Interviewer: The target is a GGDEF domain-containing protein from Holdemanella, possibly just one domain of it: MTNVSVKPKLNNKEHCCFLILDVDAFKSVNDNYGHAAGDKVLENLGLLFKNHFRQSDIVGRIGGDEFIILIQDENIAESRIQSLLQKVNELKIEELKDFKLSIRIGIAFAPKDGTTFMELYRHADQALYQTKRTGKNNYKICKNDEI

The starting binder is a nanobody, numbered sequentially along its chain: QVQLQESGGGLVMTGGSLRLSCAVSGRTVDSLILAWFRQAPGKEREFVSGMIWIADLKYSADSVKDRFTISRDKTKNTVYLQMNSLKPEDTAVYYCAAVDIEEALFSTEPDEYDYWGQGTQVTVSS

Co-folded model of the target and the binder:
């Protein structure tokens, strides 16, 4: 029997959504509640992201508070992004009492915005940086960038 | 240039476990996508598991994803392949391969990888 491999389809000829997410005010979380609380935030967010996305979607982390998500689809519905932002806002972490967590998201699309990790990273990171102009708990898609 | 050195191959019984290592030198590993491929006698090289090092983004062929786990050790610049529940059909030469994150996103095709190790033999007996 031929083994039907469902390969990861993220070569330079396939569509994906490349998301960079960071935790709003993460330094303040560590400073005000301690590094153990910050670690709990990252653990809970990692689980939340894995549960929000399909098993075929890939969740990773760079550095302390930056996550990368690769979605094997050519688009992501705005309602899915808004649902994710809301789920983060509703996340309850005992160490934080009533402190409301939020994230910012930068989004790029393969192949439109690039076909390599670094091309997509640069565009998504630029979009993430631009969320700072609109405040916390928000997202931006790089192709609509005015710069 | 990137140098890749595999180790950890050997003979193991069906159902057993083995851990392969791939030591990376010659360039910062942060710029690399690393992957394991395998080649059974008379067969083409096939993708097993890979990772984008800097982001710890991991992907595996469906045929092994429940049994094999790719991981890294940042202090040793080493990528591992933990192989559990081994079967005779896992018998092959296992190769470590690499490509720059400027040149690829994910790839399961051998010809998209620029750097290759010498290979390490894994033999799974009944």
């Amino acid at each position: 029997m031929t083994n039907v491999s469902v390969k990861p389809k993220l070569n330079n000829k396939e569509h994906c959504c490349f998301l960079i997410l960071d935790v709003d005010a993460f330094k303040s979380v560590n400073d005000n509640y301690g590094h153990a609380a910050g670690d709990k935030v990252l653990e809970n967010l990692g689980l939340l992201f894995k549960n929000h996305f399909r098993q075929s979607d890939i969740v990773g982390r760079i550095g302390g508070d930056e996550f990368i998500i690769l979605i094997q689809d050519e688009n992501i519905a705005e309602s899915r992004i808004q649902s994710l932002l809301q789920k983060v806002n509703e996340l309850k972490i005992e160490e934080l009492k009533d402190f409301k967590l939020s994230i910012r998201i930068g989004i790029a699309f393969a192949p439109k915005d690039g076909t390599t990790f670094m091309e997509l990273y640069r565009h998504a990171d630029q979009a993430l940086y631009q969320t700072k102009r609109t405040g916390k708990n928000n997202y931006k898609i790089c192709k609509n960038d005015e710069i | 240039q990137v140098q890749l050195q595999e180790s950890g191959g050997g003979l193991v019984m069906t159902g057993g476990s083995l851990r392969l290592s791939c030591a990376v030198s010659g360039r910062t590993v942060d710029s690399l996508i690393l992957a394991w491929f395998r080649q059974a006698p008379g067969k083409e090289r096939e993708f097993v598991s890979g990772m984008i090092w800097i982001a710890d983004l991991k992907y595996s062929a469906d045929s092994v994803k429940d049994r094999f786990t790719i991981s890294r050790d940042k202090t040793k610049n080493t990528v591992y392949l933990q192989m559990n529940s081994l079967k005779p059909e896992d018998t092959a030469v296992y190769y470590c391969a690499a490509v720059d994150i400027e040149e690829a996103l994910f790839s399961t095709e051998p010809d998209e990888y620029d750097y290759w190790g010498q290979g390490t033999q894994v033999t799974v007996s009944s």

Where does it sit?

Designer: Its CDR2 and CDR3 loops cover a largely hydrophobic site, which includes the target's strand residues I58 to I62 and L70, and helical F117, M118 and R122. All structures and binding effects here are computed predictions, not measurements.

Interviewer: Each step swaps binder residues in the baseline, the best design so far. With A55→D, A104→N and L105→T, is binding stronger or weaker?

Designer: Much weaker, by prediction, with no reliable pose. In the baseline, A55 and A104 make backbone hydrogen bonds to the target's R61 and F117, while L105 rests against T116, F117 and L120. Polar replacements probably suit these greasy surroundings poorly.

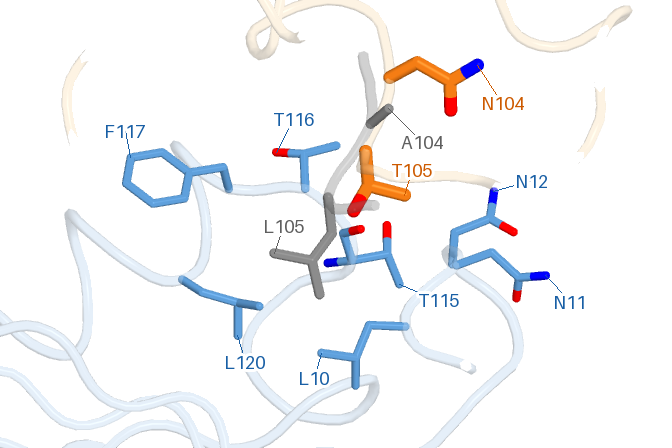
L105→T and A104→N laid onto the earlier pose near target T116, F117 and L120, with old side chains gray, new ones orange and target residues blue. In every panel, a dashed line is a polar contact in that particular model; the discussion ignores those that don't recur across predictions.

Interviewer: Would I52→N, L57→I and S107→E mature affinity?

Designer: No, predicted affinity erodes, and the binder docks differently. I52 leaves the target's F117, and as asparagine hydrogen-bonds to D125. Position 57 trades the strand surface for R122. The new E107 pairs with target K132 but lies near D22 and D65, which should repel it.

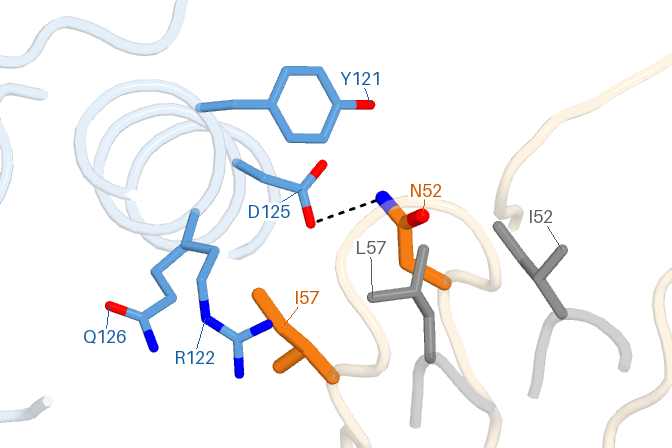
L57→I and I52→N near target R122 and D125, with the old binder laid onto the new pose.

Interviewer: Are L105→N and T108→E deleterious?

Designer: Yes, severely so in the model, which finds no convincing placement. Asparagine is a poor substitute for leucine against the target's F117 and L120, and T108, which touched P8, becomes charged. Either could contribute.

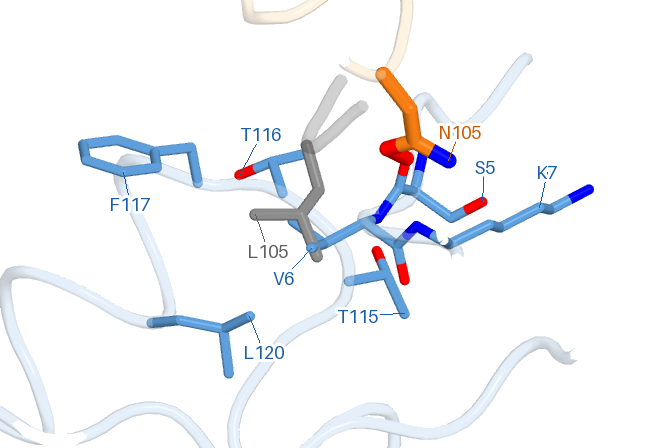
L105→N with target T116, F117 and L120.

Interviewer: Do K58→R, I101→V and S107→L give a stronger or weaker binder?

Designer: A far weaker one is predicted, without a dependable pose. I101 lay against the target's F117 and M118, whereas K58 only grazed I58 and S107 had no lasting contact. Those contacts don't explain so large a loss from these swaps.

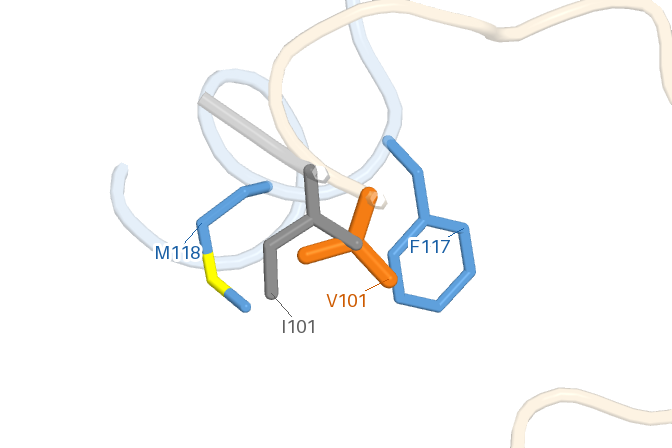
I101→V with target F117 and M118.

Interviewer: Would you call E103→K, F106→V and D111→E affinity-maturing?

Designer: Yes, computed affinity improves, and this becomes the baseline. F106 covered the target's L10, I58 and L70, while valine only brushes L70, so the ring appears dispensable. Position 103 still skims T116, and 111 stays clear of the target. The contacts don't account for the gain.

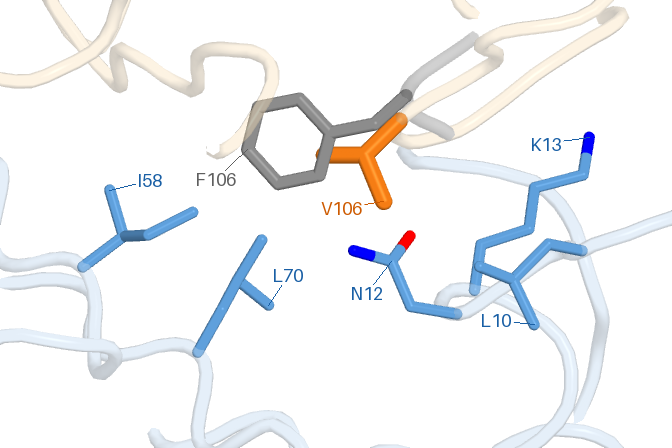
F106→V with target L10, I58 and L70.

Interviewer: Do I54→F, K58→T and L105→V harm binding?

Designer: Yes, badly, the prediction says, and no trustworthy pose emerges. L105 by now reaches the target's F18 and L70 as well as T116, F117 and L120. Valine may be too short for that, or phenylalanine too bulky where I54 met F117. K58 had only a glancing contact to lose.

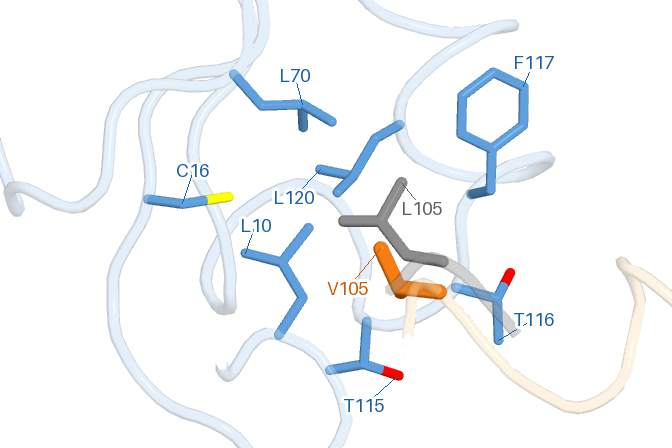
L105→V with target L70, T116, F117 and L120.

Interviewer: Stronger or weaker with I52→V and S107→T?

Designer: Stronger, as modelled, so both carry forward. V52 keeps its contact with the target's F117, and T107 now grazes N11. Elsewhere, L57 gains F117, V106 settles against L70, and T108 hydrogen-bonds to N11. The loops may be seating more snugly, though neither swap can claim that alone.

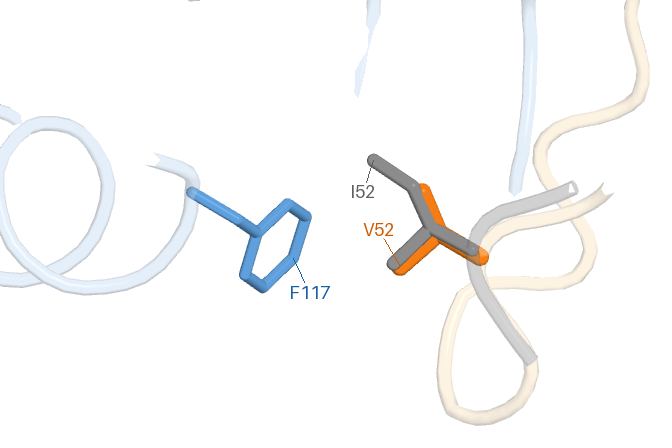
I52→V with target F117.

Interviewer: Does affinity mature with I101→R and E112→D?

Designer: No, it is predicted to fall sharply. R101 still lies against the target's F117 and M118, but keeps only the M118 backbone hydrogen bond, losing the one to F117. The shorter D112 drops a salt bridge to target K13. V106 gains a backbone bond to N11, but I54 loses F117 and L57 loses V59, suggesting the disturbance spreads to CDR2.

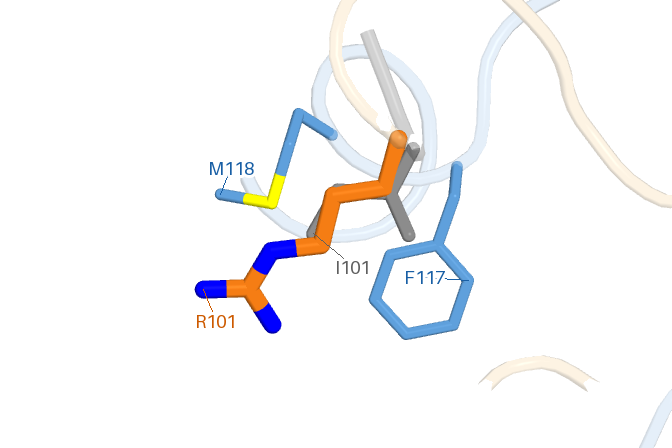
I101→R with target F117 and M118.

Interviewer: Are A55→V and E102→P deleterious?

Designer: Yes, heavily, in prediction, leaving no credible pose. Branched valine may crowd the spot where A55 bonds to the backbone of target R61. Proline removes E102's salt bridge to R122 and restricts the backbone right beside I101's hydrogen bonds.

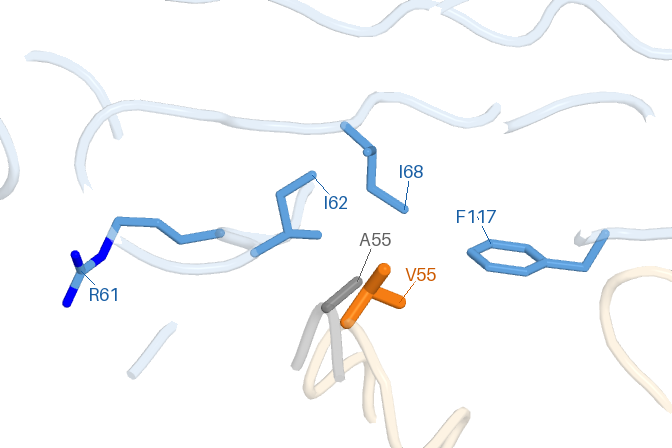
A55→V with target R61, I62, I68 and F117.

Interviewer: Would V29→A, W53→F and L57→M make it stronger or weaker?

Designer: Stronger, by computation, giving a new baseline. Neither position 29, in CDR1, nor 53 touches the target steadily, before or after. M57 keeps the target's I58, I68, L70 and F117 but gives up V59 and G60. The T108 bond to N11 and the E112 bridge to K13 also vanish. Flexible methionine may fit the hydrophobic surface better, but the contacts alone don't explain the improvement.

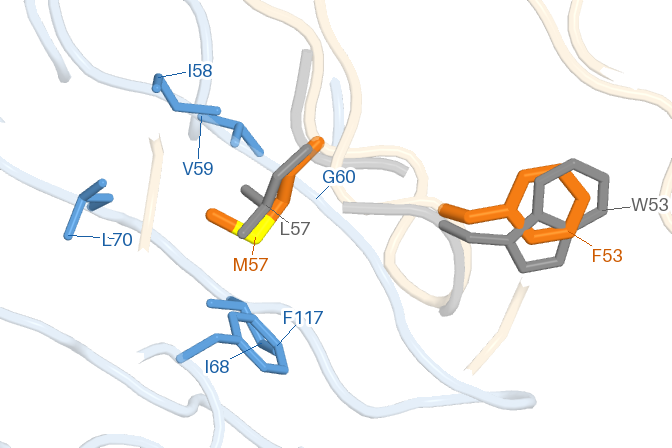
L57→M and W53→F with target I58, I68, L70 and F117.

Interviewer: Are I101→S, T108→Q and E112→Q affinity-maturing?

Designer: No, predicted affinity stays about flat, and the baseline stands. Serine loses side-chain contact with the target's M118 but still touches F117 and keeps both backbone bonds, which may matter more than bulk. Q112 takes over target V6 from position 108, and L105 slips off F18.

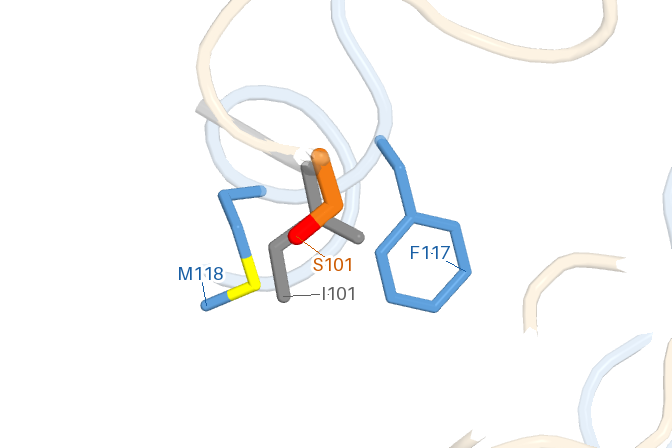
I101→S with target F117 and M118.

Interviewer: Do V52→E, D56→N and I101→L hurt binding?

Designer: Yes, the predicted damage is large, with no reliable docking. Glutamate puts a charge where V52 met the target's F117 ring, which is likely costly. Leucine's different branching could also unsettle position 101, while D56 only skimmed V59, G60 and R61.

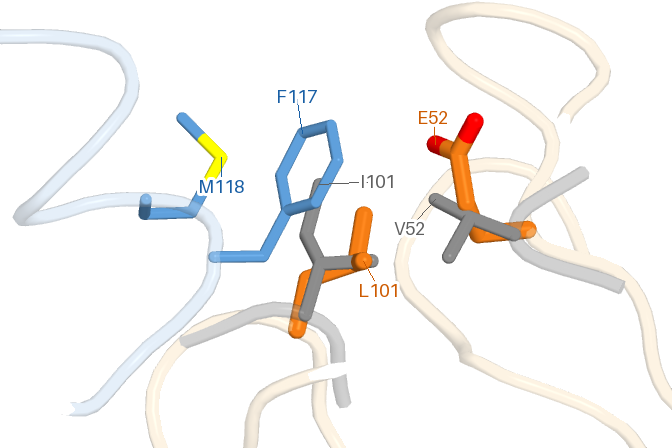
I101→L and V52→E with target F117 and M118.

Interviewer: Stronger or weaker after D56→Q, E102→D and E112→D?

Designer: Neither; the prediction is comparable, so the baseline stays. D102 still touches the target's M118 but loses the salt bridge to R122, so that bridge looks dispensable. Position 56 keeps its faint contacts, and 112 has no steady partner either way.

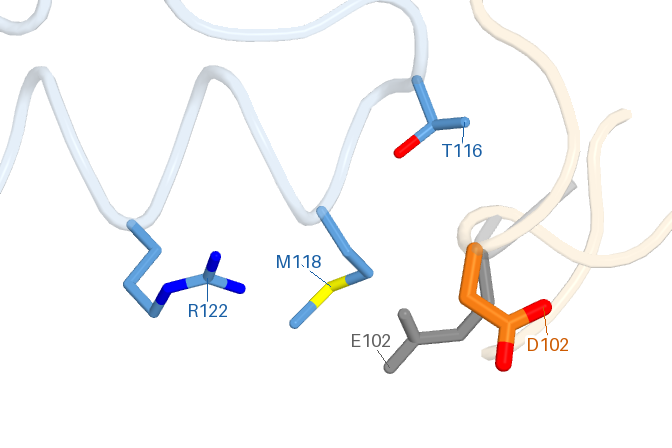
E102→D with target T116, M118 and R122.

Interviewer: Would E102→F and L105→N mature affinity?

Designer: No, modelled affinity collapses, and the pose becomes uncertain. Losing the bridge to target R122 was tolerated a step ago, so suspicion falls on the bulky ring at 102 or on a polar amide in L105's hydrophobic niche.

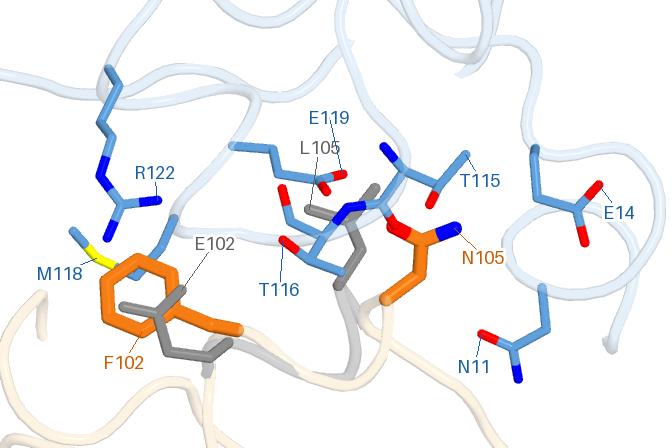
L105→N and E102→F laid onto the earlier pose near target T116, M118 and R122.

Interviewer: Are I54→T, L105→D and E112→I deleterious?

Designer: Yes, strongly, as predicted, and the pose shifts. D105 keeps the target's T116 and F117 but loses F18, L70 and L120, as one might expect of a short, charged side chain. T54 leaves F117 and merely brushes R61 and I62. V106 loses L70 too, and I112's new contact with V6 doesn't compensate.

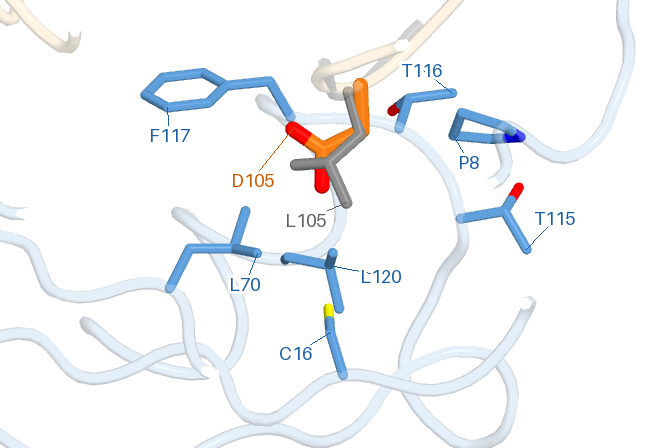
L105→D with target L70, T116, F117 and L120.

Interviewer: With M57→L, I101→A and V106→I, is it stronger or weaker?

Designer: Far weaker, in the computation. L57 regains the target's G60 but loses F117. A101 still touches F117 and M118, yet loses its backbone bond to F117. I106 meets L10 and L70 as valine did, while L105 loses F18. A looser hold on F117 is a plausible cause.

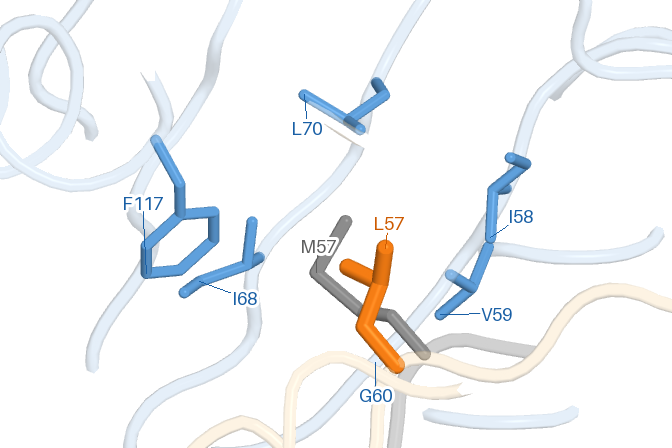
M57→L with target I58, G60, I68, L70 and F117.

Interviewer: Do I54→V and A104→L count as affinity-maturing?

Designer: No, expected affinity drops steeply. V54 touches the target's I62 instead of F117. L104 keeps its backbone bond to F117 but gains no contact from its added bulk, and V106 picks up a backbone bond to L10. Losing F117 at 54 may matter, as may crowding at 104.

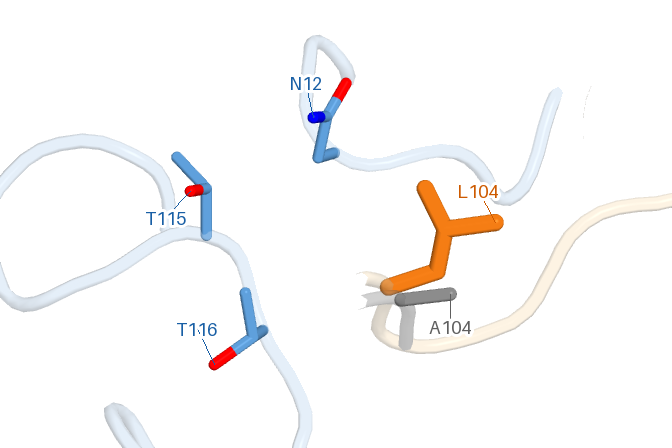
A104→L with target N12, T115 and T116.

Interviewer: Which design is best overall?

Designer: The baseline from step ten, with a confidently modelled interface and much better predicted binding than the start. It carries V29→A, I52→V, W53→F, L57→M, E103→K, F106→V, S107→T and D111→E.

Its sequence is: QVQLQESGGGLVMTGGSLRLSCAVSGRTADSLILAWFRQAPGKEREFVSGMVFIADMKYSADSVKDRFTISRDKTKNTVYLQMNSLKPEDTAVYYCAAVDIEKALVTTEPEEYDYWGQGTQVTVSS

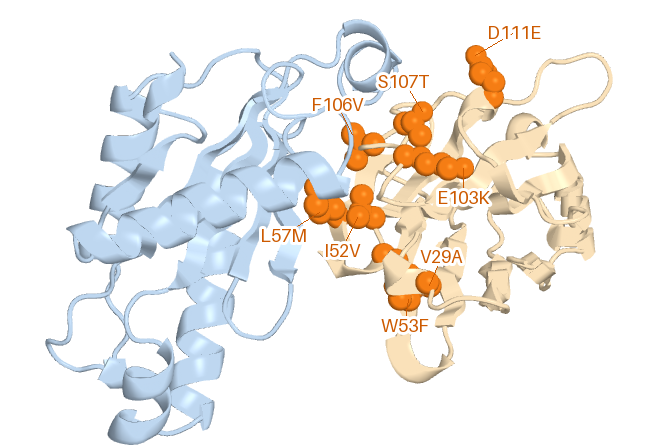
The final complex, with the target pale blue, the binder pale orange and side chains that differ from the start as orange spheres.

Interviewer: What does this target want from a binder?

Designer: The predictions favor surrounding the target's F117 with aliphatic side chains: the binder's V52, I54, M57, I101 and L105. M57 and L105 also reach the target's hydrophobic strands, helped by Y59 on I58 and a modest V106 on L10 and L70. Every variant replacing I54 or L105 fares far worse, although swaps always come in groups, so individual blame is an inference.

They also favor keeping the backbone hydrogen bonds: A55 to target R61, A104 to F117, and I101 to F117 and M118. Alanine looks safest at 55 and 104. Isoleucine looks safest at 101, though a serine variant that keeps both bonds holds level. Either acidic residue serves at 102, and peripheral salt bridges appear optional. What the predictions disfavor is charge or polarity at 52, 54 and 105, extra bulk at 55 and 104, and changes that loosen the hold on F117.